The target is riboflavin synthase from Aquifex aeolicus.

Target sequence: MFTGLVEDLGKVKNLTLSSKGAKLSVETKLEDVKLGDSVSVNGACLTVVDIKSSTLTFDVSPETLKRTNLGKLKTGDYVNLERALRVGERLGGHIVQGHVDFTAPVKSFNFLGEHYELVIEIPEEWSIYVVEKGSIALDGISLTVNYVKENKVFINIIPHTYKSTNLQFKKVGDLLNVETDILGKYVINYLNKLKKKEDIFKEFLKW

Starting minibinder sequence: GLNLKDFSPDMTPEEVAKKLAKVIMKDFRKEYPELDEKTEENTEKLVLKEYKKNPKFFKKLLKNR

Predicted structure:
């Protein structure tokens, strides 16, 4: 479990693709990382399989490559890193599982004098889980949704977040890993269960 | 859990959404105890959005308590 508060901007050393997925190596300033630990890499929960000096190596499953922007990484690219939340730590952002739902392209990304406005385009079927002033994770960054218009999500980015994350390198057309808030999924699931209970009750009354 | 006796047929969509959000958040906090008050406000907004999409379902559910 993660918070979406990025701890380090890691630098890709190598991505090696194979039929079994990929191996991703990232240079990082993260401390206290051990073999077997979970680390969020652009919002994807990956397990550390090797540590050499300041370089962490991760196995990336074929499914993770399919769902995320990780397969497009090149040597020298920057990735957002966060260690898994430890017992007793406070939740600073929102709940981020590290299970990327889909990728979304940047539609616009402009400085407006005091902050940046980021606009992404999401698949219509996912818009049900995104709410104005709610949370969303983009490349593992916990962000507040400013508003939603159709399938476009508008997000204000303060300069600190821009400078301390890989957002500073994103351009129109680039893909971001998106994880919708588990709250939205929970609420919709809860309401669907209510509909299902009523339908079952009506079916019993017919008999 | 949800107790439909805590709801009244006279409640506005906003009142229903606020009360249902508290029920949902109580159950959600069992799995995620660190949740804050902003999360409850966002839950209320989401429930209200769903109420406005299908008001007949919610009104029917409250009648059949």
């Amino acid at each position: 479990m993660f918070t979406g508060l990025v701890e380090d901007l890691g630098k890709v050393k190598n991505l090696t693709l194979s039929s079994k997925g990929a191996k991703l190596s990232v240079e990082t300033k993260l401390e206290d990382v051990k073999l077997g630990d979970s680390v969020s890499v652009n919002g994807a929960c990956l397990t550390v399989v090797d540590i050499k000096s300041s370089t962490l190596t991760f196995d990336v499953s074929p499914e993770t490559l399919k769902r995320t922007n990780l397969g497009k990484l090149k040597t020298g690219d920057y990735v957002n890193l966060e260690r898994a939340l430890r017992v007793g730590e406070r939740l600073g952002g929102h709940i981020v599982q590290g299970h990327v739902d889909f990728t979304a392209p940047v539609k616009s990304f402009n400085f407006l004098g005091e902050h940046y406005e980021l606009v992404i385009e999401i698949p219509e079927e996912w818009s049900i889980y995104v709410v104005e002033k709610g949370s969303i994770a983009l490349d593992g960054i916990s962000l507040t949704v400013n508003y939603v218009k159709e399938n476009k999500v508008f997000i204000n980015i303060i300069p600190h977040t821009y400078k301390s994350t890989n957002l500073q390198f994103k351009k129109v057309g680039d893909l971001l890993n998106v994880e919708t808030d588990i709250l939205g999924k929970y609420v919709i699931n809860y309401l669907n269960k209510l509909k299902k209970k009523e339908d079952i009750f009506k079916e019993f009354l017919k008999w | 859990g949800l107790n439909l006796k805590d709801f009244s047929p006279d409640m506005t969509p906003e009142e229903v959404a606020k009360k249902l959000a508290k029920v949902i958040m109580k159950d959600f906090r069992k799995e995620y105890p660190e949740l804050d008050e902003k999360t409850e406000e966002n839950t209320e907004k989401l429930v209200l959005k769903e109420y406005k999409k299908n008001p007949k379902f919610f009104k029917k559910l409250l009648k059949n308590r």

All structures and binding effects here are computed, not measured.

## Candidate 1

Problem: What does F57N do in the binder's third helix?

Solution: It is predicted to weaken binding. F57 lies against target L194, K195 and E198, a surface that small, polar asparagine probably covers poorly, though the mutant cannot be placed reliably. The starting design remains the incumbent, the best so far.

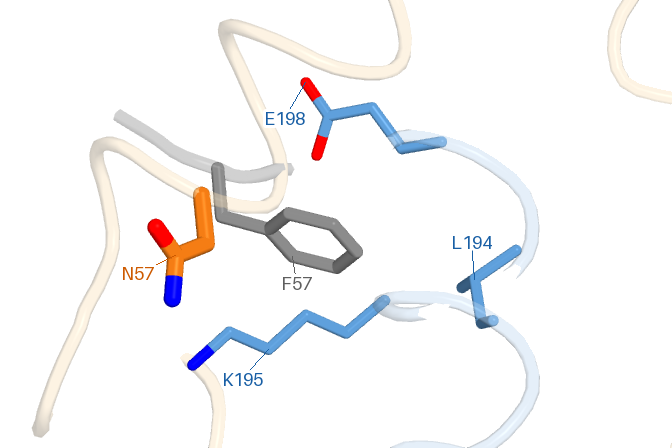
F57N near target L194, K195 and E198, with the old side chain gray, the new one orange and target residues blue. Here and below, any dashes link polar atoms that lie close in one sampled model; the text counts only contacts that most of the models share.

## Candidate 2

Problem: How does N42E fare in the binder's second helix?

Solution: Predicted binding is essentially unchanged, so the incumbent stays. Asparagine only grazes the target. Glutamate hydrogen-bonds to target S135, but the nearby negative charge of target D181 may cancel that gain.

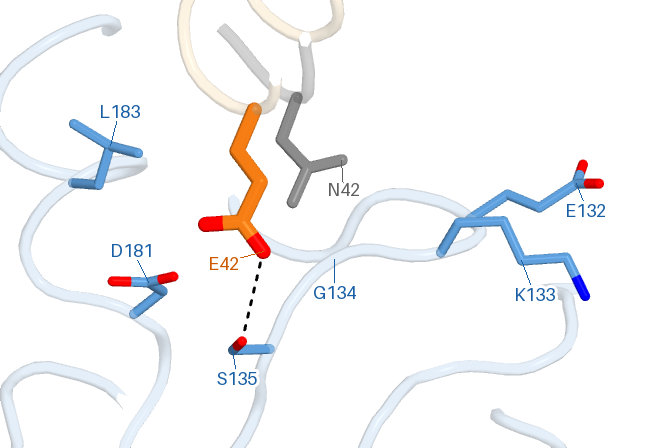
N42E near target S135 and D181.

## Candidate 3

Problem: What about N42W at the same position?

Solution: Predicted binding is stronger, and this becomes the incumbent. Tryptophan rests on target G134, L183 and G184, plausibly burying surface that asparagine only brushes in this design.

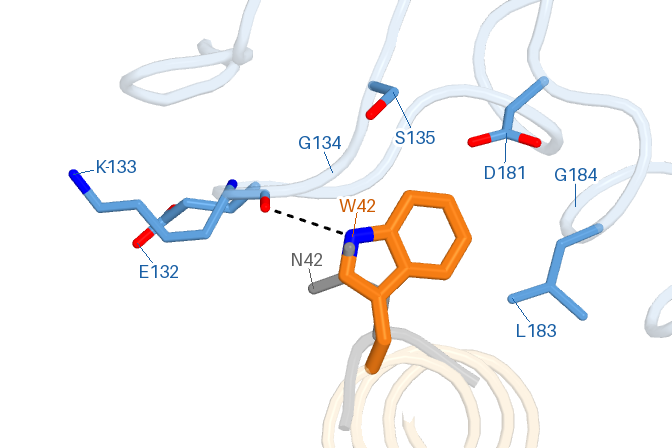
N42W near target G134, L183 and G184.

## Candidate 4

Problem: What follows from pairing I24L, in the binder's first helix, with W42V?

Solution: The pair is predicted to be tolerated, without displacing the incumbent. Leucine loses target Y186 and valine loses target G184, but a new hydrogen bond from binder E31 to target Y186 may compensate.

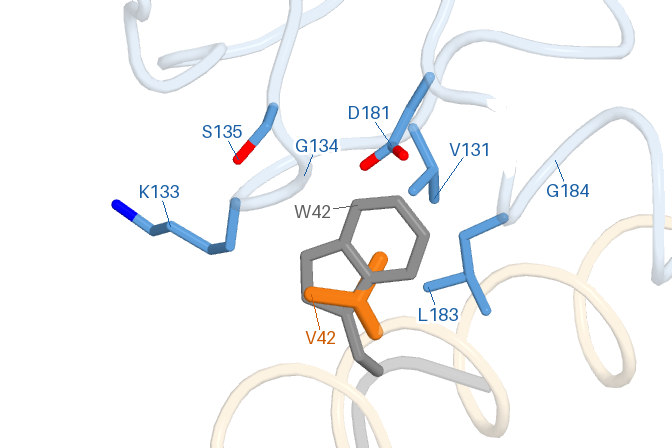
W42V near target G134, L183 and G184.

## Candidate 5

Problem: How do first-helix E31V and W42Y act together?

Solution: They are predicted to destabilize the complex and are dropped. Binder E31 only skims target Y186, whereas W42 makes fuller contact. Without a trustworthy mutant structure, neither mutation can be singled out.

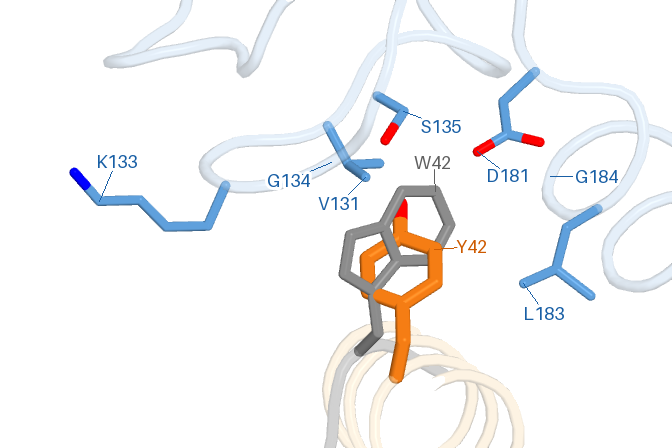
W42Y near target G134, L183 and G184.

## Candidate 6

Problem: What does W42H do alone?

Solution: Predicted binding is far weaker, so tryptophan stays. The smaller, more polar ring may suit target L183 poorly, but no dependable model shows this, and size alone cannot explain the tolerated valine candidate.

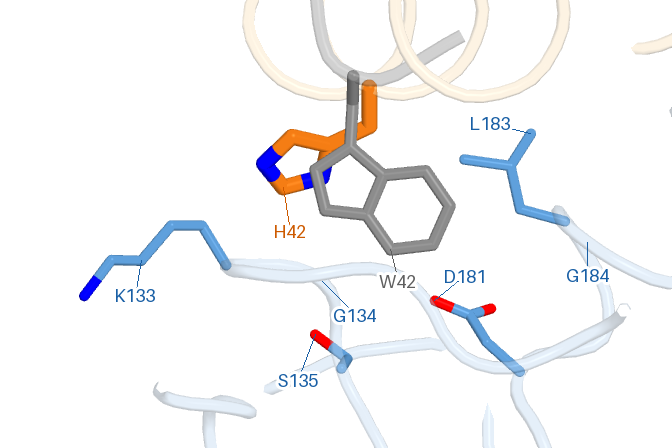
W42H near target G134, L183 and G184.

## Candidate 7

Problem: What happens when I24V accompanies third-helix F58Y?

Solution: The pair is predicted to be very damaging and is discarded. In the incumbent, I24 touches target Y186, V187 and Y190, and F58 meets target L191. Shortening one or adding a hydroxyl to the other could disturb nonpolar packing, but the mutant's placement is uncertain.

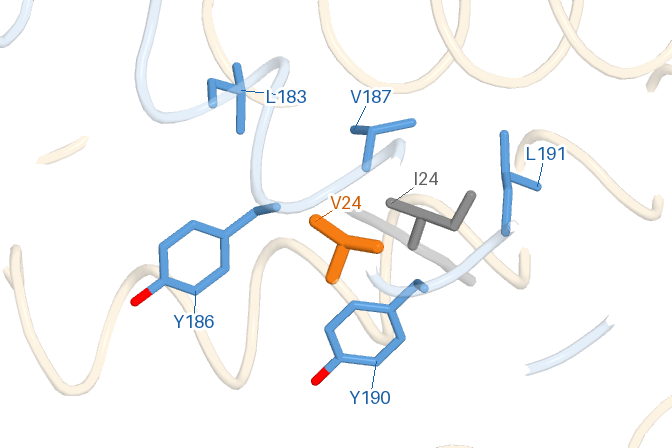
I24V near target Y186, V187 and Y190.

## Candidate 8

Problem: How does second-helix E37W fare with F58V?

Solution: Predicted binding holds level, and the incumbent stays. Unlike glutamate, tryptophan reaches target L91, H94 and I95, while valine gives up target L191. Gain and loss may balance.

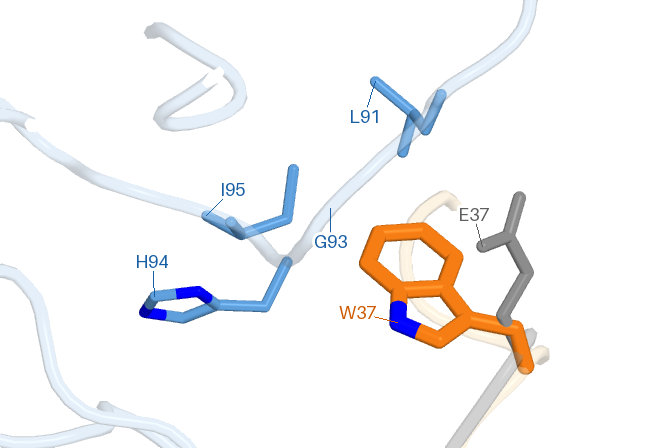
E37W near target L91, H94 and I95.

## Candidate 9

Problem: What does I24L do by itself?

Solution: This candidate is predicted to bind far more weakly and is set aside. It yields no reliable structure, and the contacts do not explain why leucine is tolerated alongside W42V.

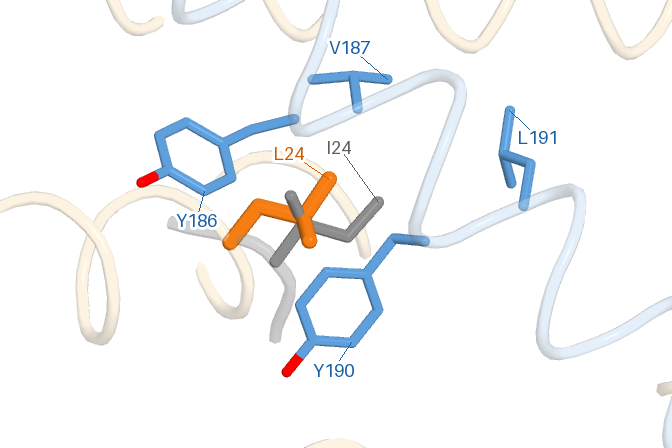
I24L near target Y186, V187 and Y190.

## Candidate 10

Problem: What comes of shortening a second-helix acid with E50D?

Solution: It is predicted to be slightly advantageous and is kept. Aspartate loses target I128 and I188, retains L191 and forms a salt bridge with target K195, which may just outweigh the lost packing.

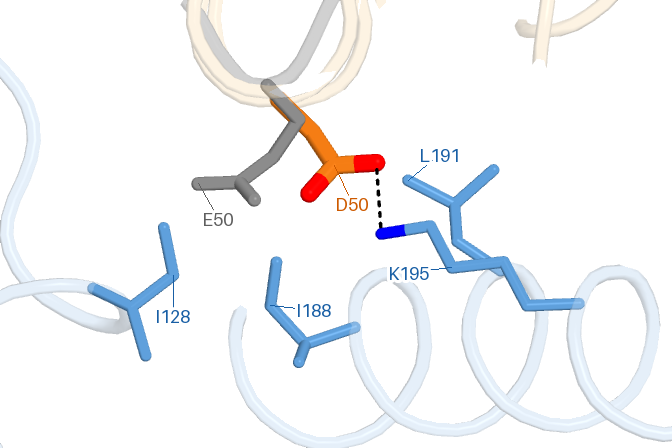
E50D near target I128, I188, L191 and K195.

## Candidate 11

Problem: How does F28M in the first helix affect binding?

Solution: It is predicted to strengthen binding and joins the incumbent. Flexible methionine keeps target L183 and Y186 and adds V187, perhaps fitting this nonpolar surface better than a rigid ring. Position 28 loses its backbone hydrogen bond to target Y186, but binder D27 now bonds to that tyrosine.

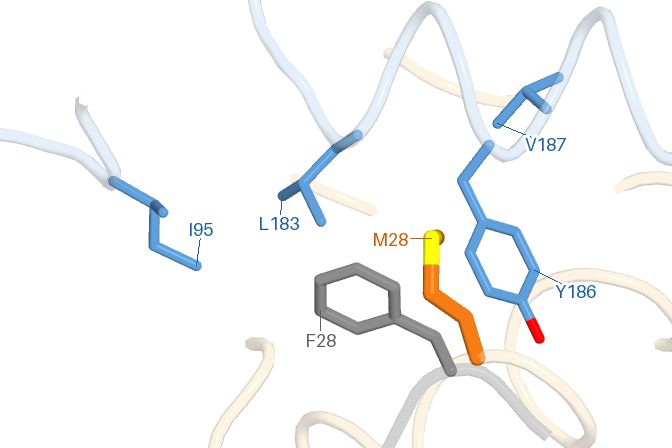
F28M near target L183, Y186 and V187.

## Candidate 12

Problem: What is the effect of K49V in the second helix?

Solution: Predicted binding is weaker, so lysine stays. It hydrogen-bonds to the backbone of target S127 and V130. Valine still touches target I128 but cannot supply those bonds, a likely cause of the decline.

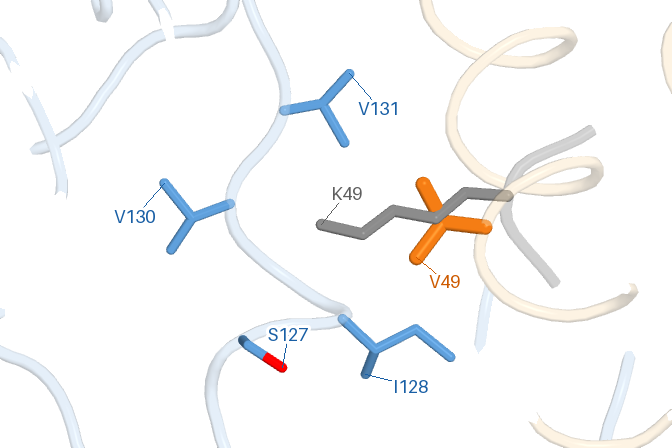
K49V near target S127, I128 and V130.

## Candidate 13

Problem: Does K60R in the third helix alter binding?

Solution: It is predicted to be tolerated, leaving the incumbent in place. Lysine simply touches target E198; arginine forms a salt bridge with it, possibly offset by repulsion from target K202.

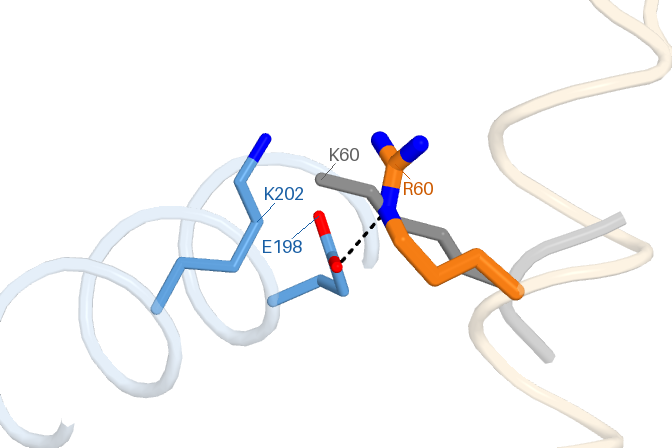
K60R near target E198 and K202.

## Candidate 14

Problem: What happens when W42N restores the starting residue?

Solution: The reversal is predicted to stabilize the complex and is adopted. Tryptophan's broad packing gives way to a hydrogen bond with the backbone of target K133, while binder K45 bonds to that of target E132. The contrast with candidate 3 suggests that E50D and F28M, singly or together, change what this position prefers.

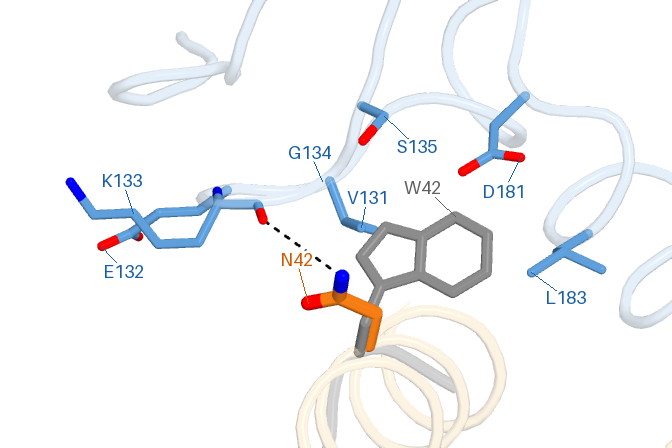
W42N near target E132, K133 and G134.

## Candidate 15

Problem: How does I24V fare alone on this incumbent?

Solution: Predicted binding is about the same, and isoleucine stays. Valine keeps target V187 and Y190 but loses L191, while binder L2 and L4 gain contacts elsewhere. This casts suspicion on F58Y in candidate 7, although the backgrounds differ.

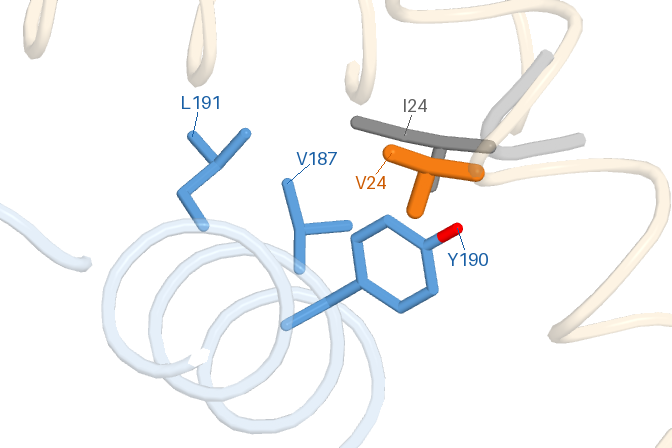
I24V near target V187, Y190 and L191.

## Candidate 16

Problem: What do T39Q and L46W do together in the second helix?

Solution: This candidate is predicted to bind more tightly and becomes the incumbent. Glutamine settles against target L183, which threonine scarcely reaches. Tryptophan keeps leucine's contacts with target Y129, V131, G184 and V187, adds D181 and L183, and hydrogen-bonds to the Y129 backbone. Either larger side chain may contribute.

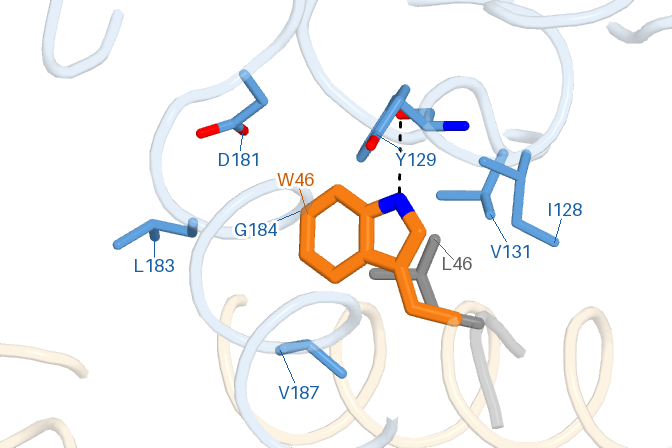
L46W near target Y129, V131, D181 and L183.

## Candidate 17

Problem: What results from first-helix D27E combined with W46L?

Solution: The pair is predicted to be damaging and is not kept. Glutamate loses aspartate's hydrogen bonds to target Y186, and leucine forfeits the bond to target Y129 along with some packing. Either loss could be responsible.

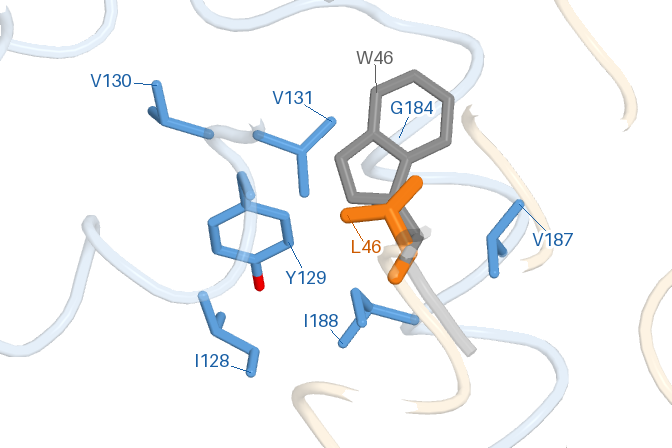
W46L near target Y129, V131 and V187.

## Candidate 18

Problem: What does T43I change in the second helix?

Solution: Predicted binding hardly moves, so threonine stays. Both side chains rest against target V187, suggesting that extra nonpolar bulk adds little here.

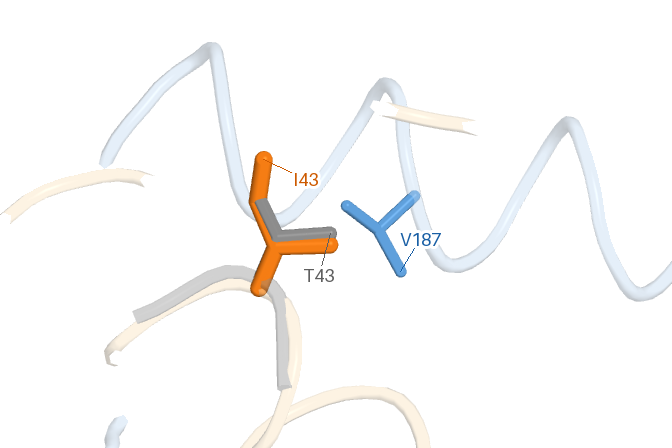
T43I near target V187.

## What the predictions favor

The best design is candidate 16, which carries F28M, T39Q, L46W and E50D and is predicted to bind far more tightly than the start.

Final sequence: GLNLKDFSPDMTPEEVAKKLAKVIMKDMRKEYPELDEKQEENTEKWVLKDYKKNPKFFKKLLKNR

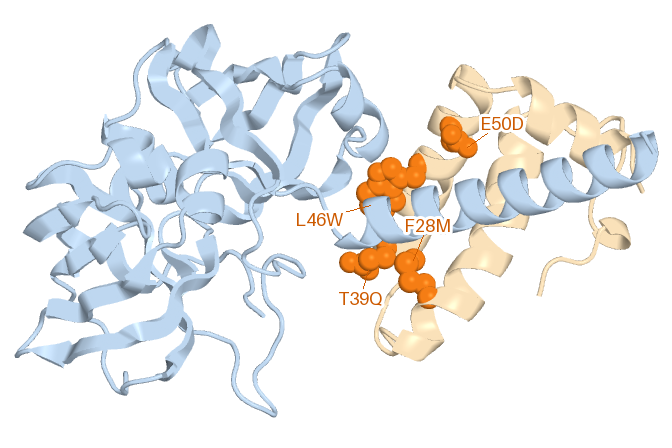
The final complex, with the target pale blue, the binder pale orange and side chains that differ from the start as orange spheres.

The predictions favor nonpolar cover along the target helix bearing L183, Y186, V187, Y190, L191 and L194. The binder supplies it through isoleucine or valine at 24, flexible methionine at 28, tryptophan at 46 paired with glutamine at 39, and phenylalanines at 57 and 58.

Around this core, they favor well-placed polar groups: binder D27 bonding to target Y186, binder K49 reaching the target backbone, and, slightly, binder D50 pairing with target K195. Binder position 42 depends on context, with asparagine preferred once M28 and D50 are present.

The binder mutations to avoid, in the settings tried, are F57N, K49V, W42H and I24L alone, and the pairs E31V with W42Y, I24V with F58Y, and D27E with W46L. New polar contacts made beside a like charge bring no clear predicted gain.